Biochemist: The target is the Immunity protein 63 domain-containing protein from Clostridia: MQRNKSNEIARDIIRTAKETFNEKINNITLFNLTDEPYKMFSIKCTIYNYFVLVFNYDRGHFGCNIVCGDDAIALPNDREWDNDCDFAAFWKNVDEQIRLRIPDKYLQAYGWL

The starting nanobody, numbered sequentially along its chain, is: EVQLVESGGGLVQPGGSLTLSCAASGFAVKNNPIAWYRQAPGKKRELVAGIFVLGDIKYMDSVKGRFTISRDNAKNSVYLQMNSLRAEDTAVYYCATLRNRVRGGSRFIYELWGQGTLVTVSS

Computed backbone of the complex, before any changes:
């Protein structure tokens, strides 16, 4: 049973995102943070100046979606959190999924290929 | 039920001060980011100051040292203390936050905005 408060989990998720993406992530915003009745929070960010992502954590399950107007496109990366979870590996997978959806010419123009 | 209401705008002389208030209902300001934006006629809306869930605060460069954002969890409100006001600070000021809603089993994000409060800095 996880005992960390949601803010501690959120800090760790944000830290590893910044370590993974460096300048490719910006506008990171934590919101709807709560420990009651369940640990839940969301993080909005911009990736590659191309997509807006929302990371959702809900009762130990977490994953990312690309925001598309009023809709969301789920990335196939949902995971259950535990004390041994490798958030760096999670973000690396997110990066792979995001890059598949960005044109190579765009990435080349920014020096991100 | 879920809303933000700004107050405290008015007419003030250059060099004067005003305190804007942003009162939240239906959610706790301690759990959500609250930011002040402003929009002058014919200009794009711009971020003025933000106070974020983990305690970090951001200001636009032109207001640093003059404006102070603060949060009062007991009153469920965020304040913008504006000192040394200048003519270029004239604008409608809005507070805003980021929320999610559930639709079809999925969580979606949306911005919640207040109606705005007018600040006029004029001699």
């Amino acid at each position: 049973m996880q005992r960390n408060k949601s803010n501690e989990i959120a800090r760790d998720i944000i830290r590893t995102a910044k370590e993974t993406f460096n300048e490719k992530i910006n506008n990171i915003t934590l919101f709807n943070l709560t420990d009651e009745p369940y640990k839940m929070f969301s993080i909005k960010c911009t990736i590659y100046n191309y997509f807006v992502l929302v990371f959702n954590y809900d009762r130990g399950h977490f994953g990312c979606n690309i925001v598309c107007g009023d809709d969301a496109i789920a990335l196939p990366n949902d995971r259950e959190w535990d004390n041994d979870c490798d958030f760096a590996a999670f973000w690396k997978n997110v990066d792979e999924q995001i890059r598949l959806r960005i044109p190579d010419k765009y990435l080349q123009a920014y020096g991100w290929l | 039920e879920v809303q933000l209401v700004e107050s405290g705008g008015g007419l003030v002389q250059p060099g004067g001060s005003l305190t804007l208030s942003c009162a939240a209902s239906g959610f706790a300001v301690k759990n959500n980011p609250i930011a002040w934006y402003r929009q002058a006629p014919g200009k794009k809306r711009e971020l003025v100051a933000g106070i974020f869930v983990l305690g970090d605060i951001k200001y636009m460069d032109s207001v640093k040292g003059r404006f102070t954002i603060s949060r009062d969890n007991a009153k469920n409100s965020v304040y913008l203390q504006m000192n040394s006001l200048r003519a270029e600070d004239t604008a409608v000021y809005y507070c805003a936050t980021l929320r999610n809603r559930v639709r079809g089993g999925s969580r979606f994000i949306y911005e919640l905005w207040g109606q705005g409060t007018l600040v006029t800095v004029s001699s």

Structural biologist: Every structure and binding effect here is a computed prediction, not a measurement.

Biochemist: The first mutant carries Pro33→Ser in the binder's CDR1. Tighter or looser binding?

Structural biologist: The starting design has no reliable placement on the target, so its contacts are unknown. The prediction is looser. The mutant can't be placed either, though losing proline's rigidity may matter.

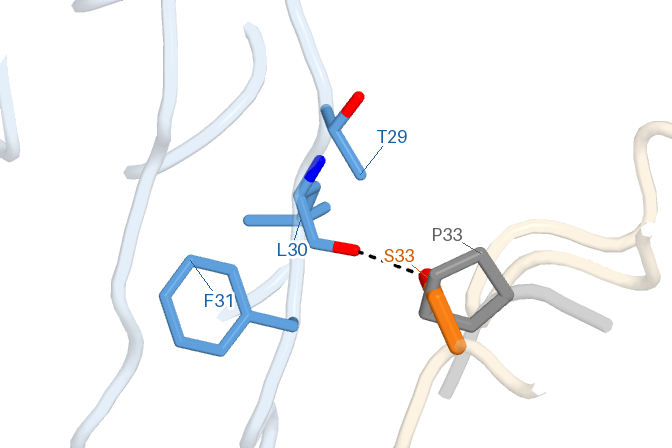
Pro33→Ser, with the old side chain in gray, the new one in orange, and target Thr29, Leu30 and Phe31 in blue. Here and below, any dashes link polar atoms that lie close in one sampled model; the text goes by what most predictions agree on, which may be fewer bonds.

Biochemist: Could Asn31→Tyr in CDR1, with Phe108→Tyr in CDR3, cost the starting design some grip?

Structural biologist: Yes, the predicted grip loosens. With no trustworthy pose, I can't say which tyrosine is responsible.

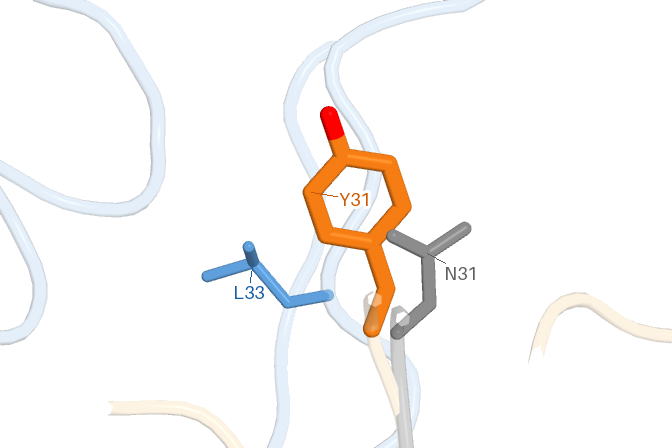
Asn31→Tyr, with target Leu33.

Biochemist: Would you expect Pro33→Leu, plus Asn100→Phe in CDR3, to loosen the hold?

Structural biologist: Yes, the modelled hold loosens. Both edits add hydrophobic bulk, but the binder's position stays uncertain, so contacts offer no explanation.

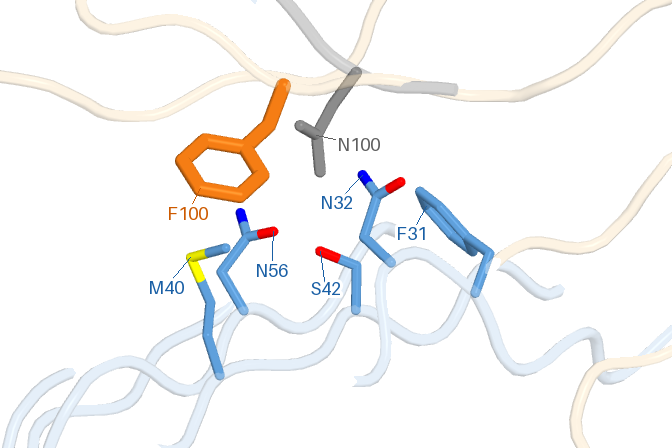
Asn100→Phe, with target Phe31, Asn32, Ser42 and Asn56.

Biochemist: I'd welcome your opinion on whether Lys30→Ser in CDR1 and Arg107→Tyr in CDR3 push affinity up or down.

Structural biologist: Neither direction, it seems from the prediction. Two positive charges go without settling the pose, and the starting design stays.

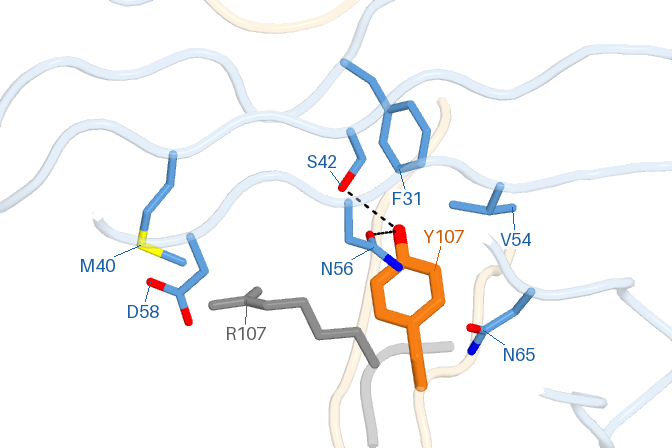
Arg107→Tyr, with target Phe31, Asn56, Asp58 and Asn65.

Biochemist: Describe the change in predicted affinity from Arg99→Glu and Arg107→Asn, both in CDR3.

Structural biologist: Predicted affinity falls. The loop becomes considerably less positive, which might matter, but there is no dependable pose to check that against.

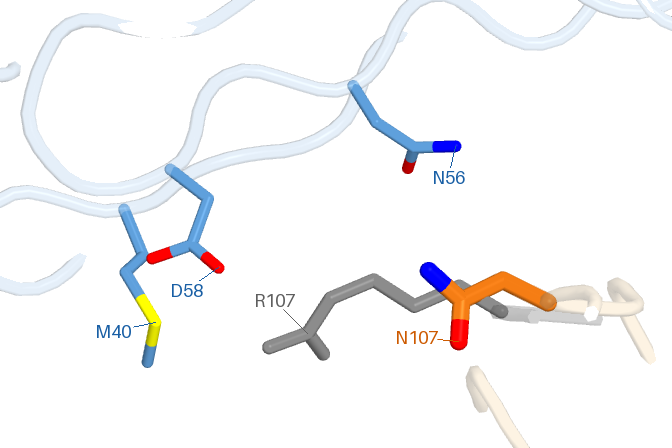
Arg107→Asn, with target Met40, Asn56 and Asp58.

Biochemist: Hypothetically, would Asn31→Trp with Pro33→Asn in CDR1 make binding worse or better?

Structural biologist: Worse, as computed, again without a credible pose. Every mutant replacing Pro33 so far loses ground, suggesting that its ring helps shape the loop.

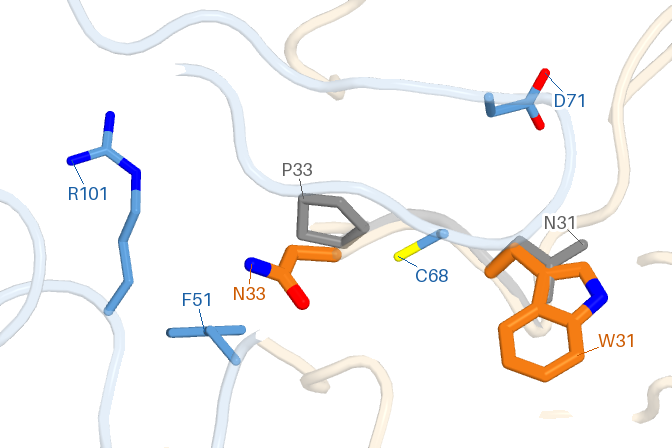
Asn31→Trp and Pro33→Asn, with the old binder laid onto the new pose beside target Phe51, Cys68, Asp71 and Arg101.

Biochemist: Tighter or looser after Leu54→Trp in CDR2 and Ile109→Val in CDR3?

Structural biologist: Tighter, by prediction, and this becomes the best design so far. A defined pose appears. Trp54 hydrogen-bonds to target Asn7 and rests against helix residues Asn7, Ala10, Arg11 and Ile14, plus Leu30. Val109 meets Phe31, Val54 and Val67 on the target's strands. Both plausibly bury nonpolar surface, but this pair alone can't assign the credit.

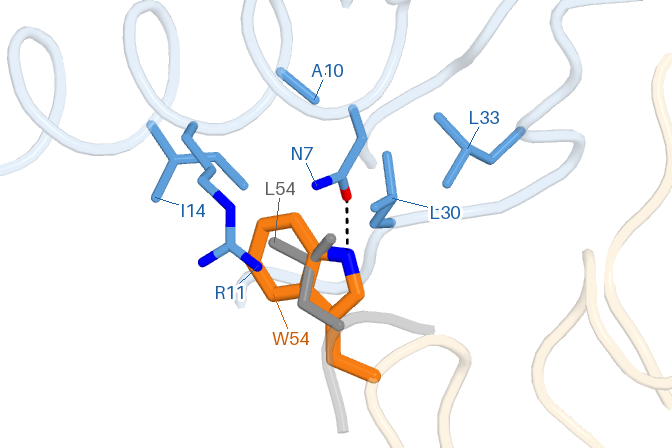
Leu54→Trp, with target Asn7, Ala10, Arg11, Ile14 and Leu30.

Biochemist: Given those helix contacts, could reverting with Trp54→Leu alone cost some grip?

Structural biologist: No, the predicted grip stays about as before. Leucine touches only target Arg11 and Leu30, so tryptophan's extra contacts seem dispensable. That points to Ile109→Val for the earlier gain, perhaps because the shorter side chain fits the strands better. Trp54 is retained.

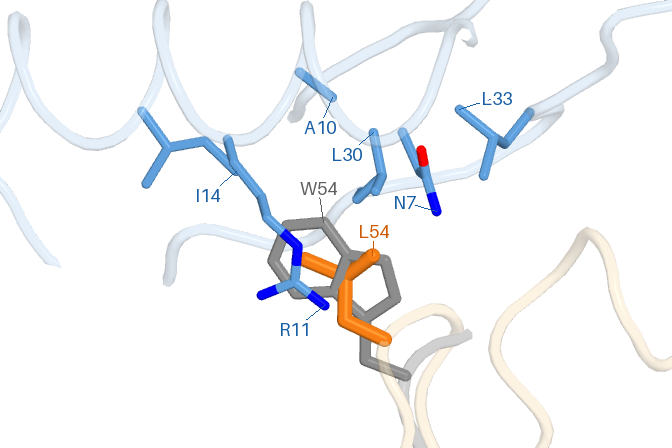
Trp54→Leu, with target Asn7, Arg11, Ile14 and Leu30.

Biochemist: Leu98 in CDR3 lies against target Thr29, Phe31 and Lys44. Would you expect Leu98→Met to loosen the hold?

Structural biologist: Yes, the modelled hold loosens greatly, and the pose becomes unreliable. Methionine is also hydrophobic, so I infer that this spot needs leucine's compact, branched shape more than a long, flexible chain.

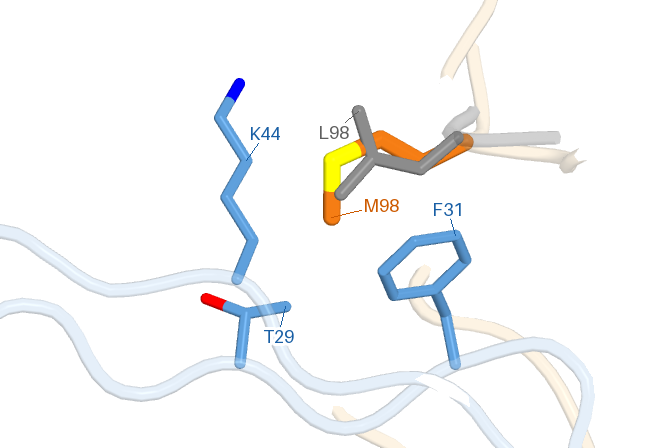
Leu98→Met, with target Thr29, Phe31 and Lys44.

Biochemist: Binder Asn100 hydrogen-bonds to target Ser42, while Trp54 covers the helix. Does Trp54→Leu with Asn100→Leu push affinity up or down?

Structural biologist: Neither direction, as modelled, so neither edit is kept. Leu54 touches target Arg11 and Leu30, Leu100 meets target Phe31, and Val109 gains target Lys44. Elsewhere, hydrogen bonds vanish from binder Asn31 to the target's Leu33 backbone and from binder Arg99 to target Asn32. Added packing may offset the polar losses.

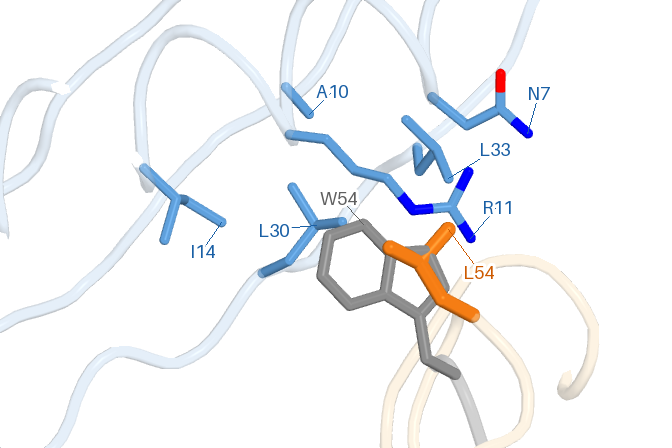
Trp54→Leu, with target Ala10, Arg11, Ile14 and Leu30.

Biochemist: Pro33 sits on target Thr29 and Phe31, and Trp54 still lies against the helix. Describe the change in predicted affinity from Pro33→Thr with Trp54→Arg.

Structural biologist: It falls steeply, leaving no convincing pose. Threonine may relax CDR1, and arginine would bring positive charge near target Arg11. Either could be responsible.

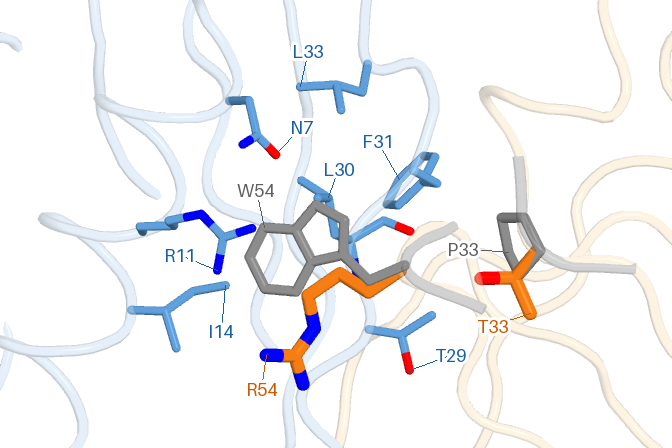
Trp54→Arg and Pro33→Thr, laid onto the earlier design's pose beside target Arg11, Ile14, Thr29 and Phe31.

Biochemist: Val53 in CDR2 touches target Leu30, and Asn100 bonds to target Ser42. Would Val53→Tyr with Asn100→Val make binding worse or better?

Structural biologist: Far worse in the prediction, with no contacts I can trust. Since position 100 tolerates leucine, I suspect crowding by the tyrosine, although valine's branching near the backbone could also disturb CDR3.

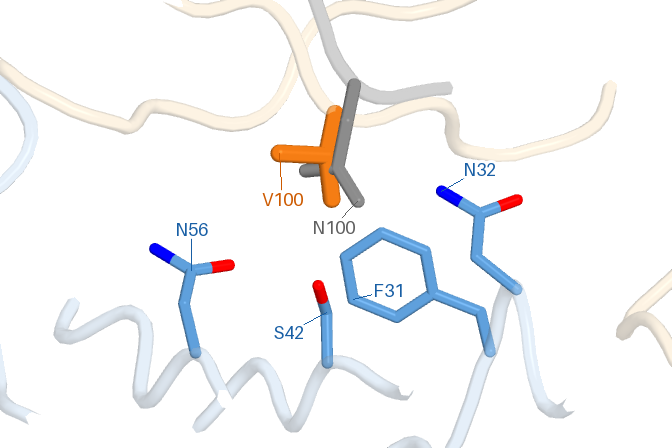
Asn100→Val, with target Phe31, Asn32, Ser42 and Asn56.

Biochemist: Phe108 in CDR3 leans on target Asp71 and Ala72. Tighter or looser after Phe108→Gly?

Structural biologist: Tighter, as computed, making this the best design so far. Glycine only grazes target Val54 and Ala72, but binder Arg101 and Arg103 now reach target Asp70, and Ser106 hydrogen-bonds to the target's Ala72 backbone. Removing the ring probably lets this arginine-rich loop settle against an acidic patch.

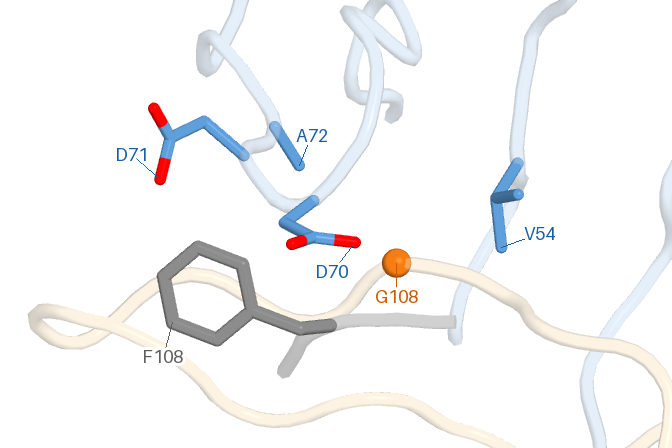
Phe108→Gly, with target Val54, Asp70, Asp71 and Ala72.

Biochemist: Binder Asn32 in CDR1 hydrogen-bonds to the backbone of target Asn32. Trp54 bonds to target Asn7 and covers Ala10, Arg11, Ile14 and Leu30. Could Asn32→Thr with Trp54→Asp cost some grip?

Structural biologist: Yes, the predicted grip loosens sharply, and the placement becomes uncertain. Aspartate seems ill suited to a largely nonpolar patch, and threonine may miss the backbone bond, but I can't separate their effects.

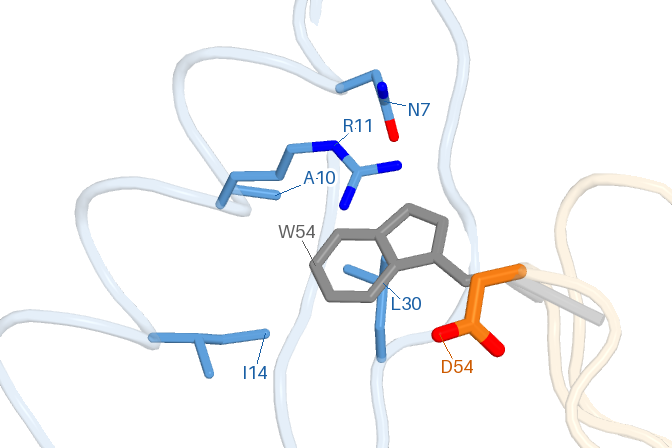
Trp54→Asp, laid onto the earlier design's pose beside target Asn7, Arg11, Ile14 and Leu30.

Biochemist: At that same helix patch, would you expect Trp54→Tyr alone to loosen the hold?

Structural biologist: Yes, the modelled hold is far looser, with no reliable pose. Leucine is tolerated here, albeit before the glycine edit, so smaller size alone is an unlikely cause. Tyrosine's hydroxyl may land against nonpolar surface without a partner.

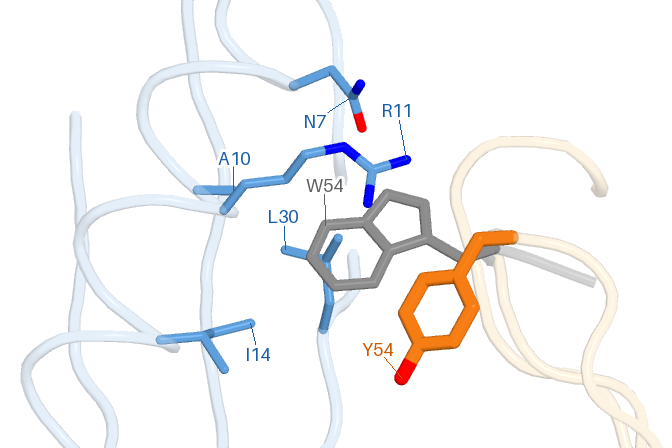
Trp54→Tyr, laid onto the earlier design's pose beside target Asn7, Ala10, Ile14 and Leu30.

Biochemist: Binder Asn31 pairs backbone to backbone with target Asn32 and Leu33, and its side chain touches Leu33 and bonds to that residue's backbone. Binder Asn32 also bonds to the target's backbone. Do Asn31→Phe and Asn32→His push affinity up or down?

Structural biologist: Far down, by prediction, and the pose is no longer clear. The small amides probably suit this exposed backbone, whereas phenylalanine's side chain can't make the same bond and both rings may obstruct the pairing.

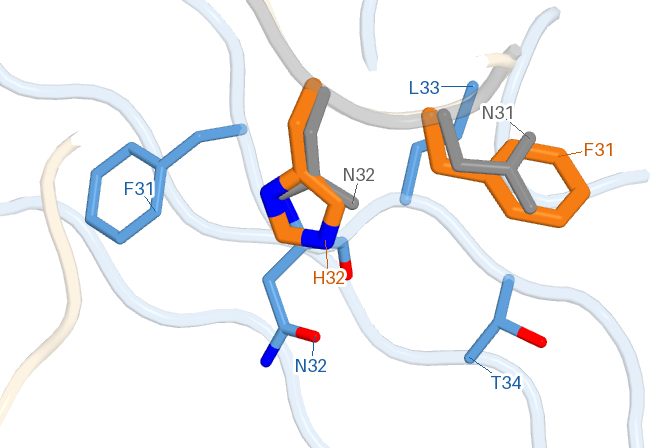
Asn31→Phe and Asn32→His, laid onto the earlier design's pose beside target Phe31, Asn32, Leu33 and Thr34.

Biochemist: Phe52 in CDR2 touches target Thr29, and Asn100 now hydrogen-bonds to target Asn32, Ser42 and Asn56. Describe the change in predicted affinity from Phe52→Tyr with Asn100→Leu.

Structural biologist: Predicted affinity rises, and both edits join the best design so far. Tyr52 still rests on Thr29, Leu100 only brushes target Phe31, Asn32, Ser42 and Asn56, and Val109 loses target Val67. These contacts don't explain the gain, and neither edit can claim it alone.

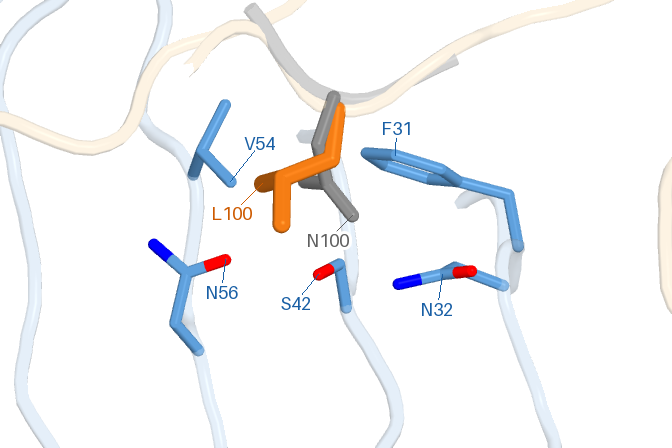
Asn100→Leu, with target Phe31, Asn32, Ser42 and Asn56.

Biochemist: Binder Asn32 still bonds to the backbone of target Asn32. Hypothetically, would Asn32→Tyr make binding worse or better?

Structural biologist: Much worse, as modelled, with no dependable pose. This isolates position 32, where a bulky ring probably can't reproduce the short amide's hydrogen bond.

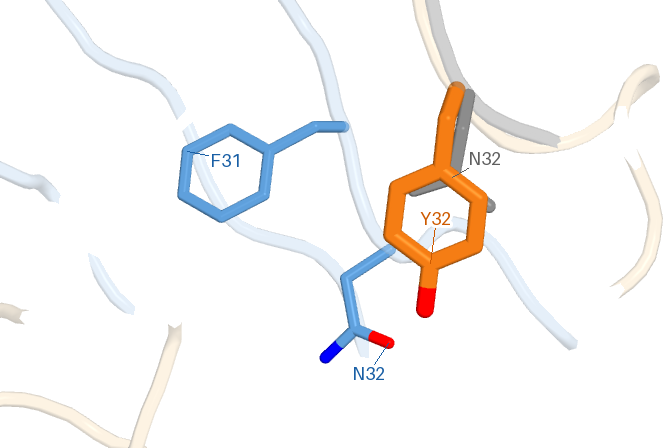
Asn32→Tyr, laid onto the earlier design's pose beside target Phe31 and Asn32.

Biochemist: Which design is best overall?

Structural biologist: The one combining Phe52→Tyr, Leu54→Trp, Asn100→Leu, Phe108→Gly and Ile109→Val. It is predicted to bind far better than the start, with moderate confidence in its interface: EVQLVESGGGLVQPGGSLTLSCAASGFAVKNNPIAWYRQAPGKKRELVAGIYVWGDIKYMDSVKGRFTISRDNAKNSVYLQMNSLRAEDTAVYYCATLRLRVRGGSRGVYELWGQGTLVTVSS

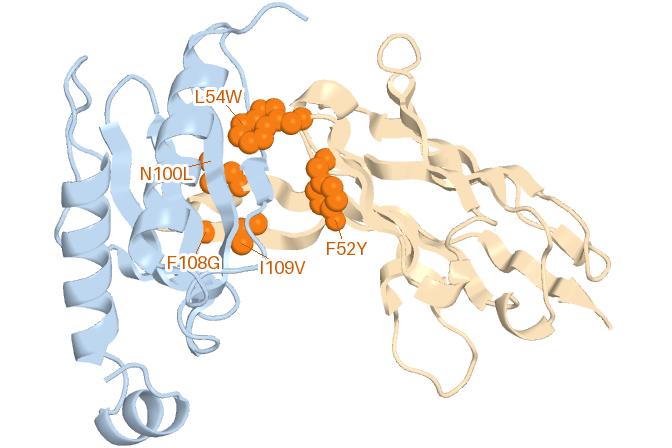
The whole final complex, with the target pale blue, the binder pale orange, and side chains differing from the start as orange spheres.

Biochemist: What does this target want from a binder?

Structural biologist: The predictions favor compact nonpolar side chains on the target's strands: Pro33 and Leu98 against Thr29 and Phe31, Val53 against Leu30, and Val109 against Phe31 and Val54. Binder Tyr52 also touches Thr29, while position 54 suits tryptophan or leucine beside the target's helix.

Around that core, they favor asparagines at binder positions 31 and 32 to bond with the target's backbone, and glycine at 108, which seems to let CDR3 settle. In the final model, binder Ser106 bonds to the target's Ala72 backbone, and Arg103 and Arg107 form salt bridges with target Asp71 and Asp58 respectively, although Arg107 also lies near the like charge of target Arg59.

They argue against methionine at binder position 98 and tyrosine at 32 or 54, and against replacing Pro33. Charge at 54 and large rings at 31 or 53 also look unfavorable, though that evidence comes only from paired edits.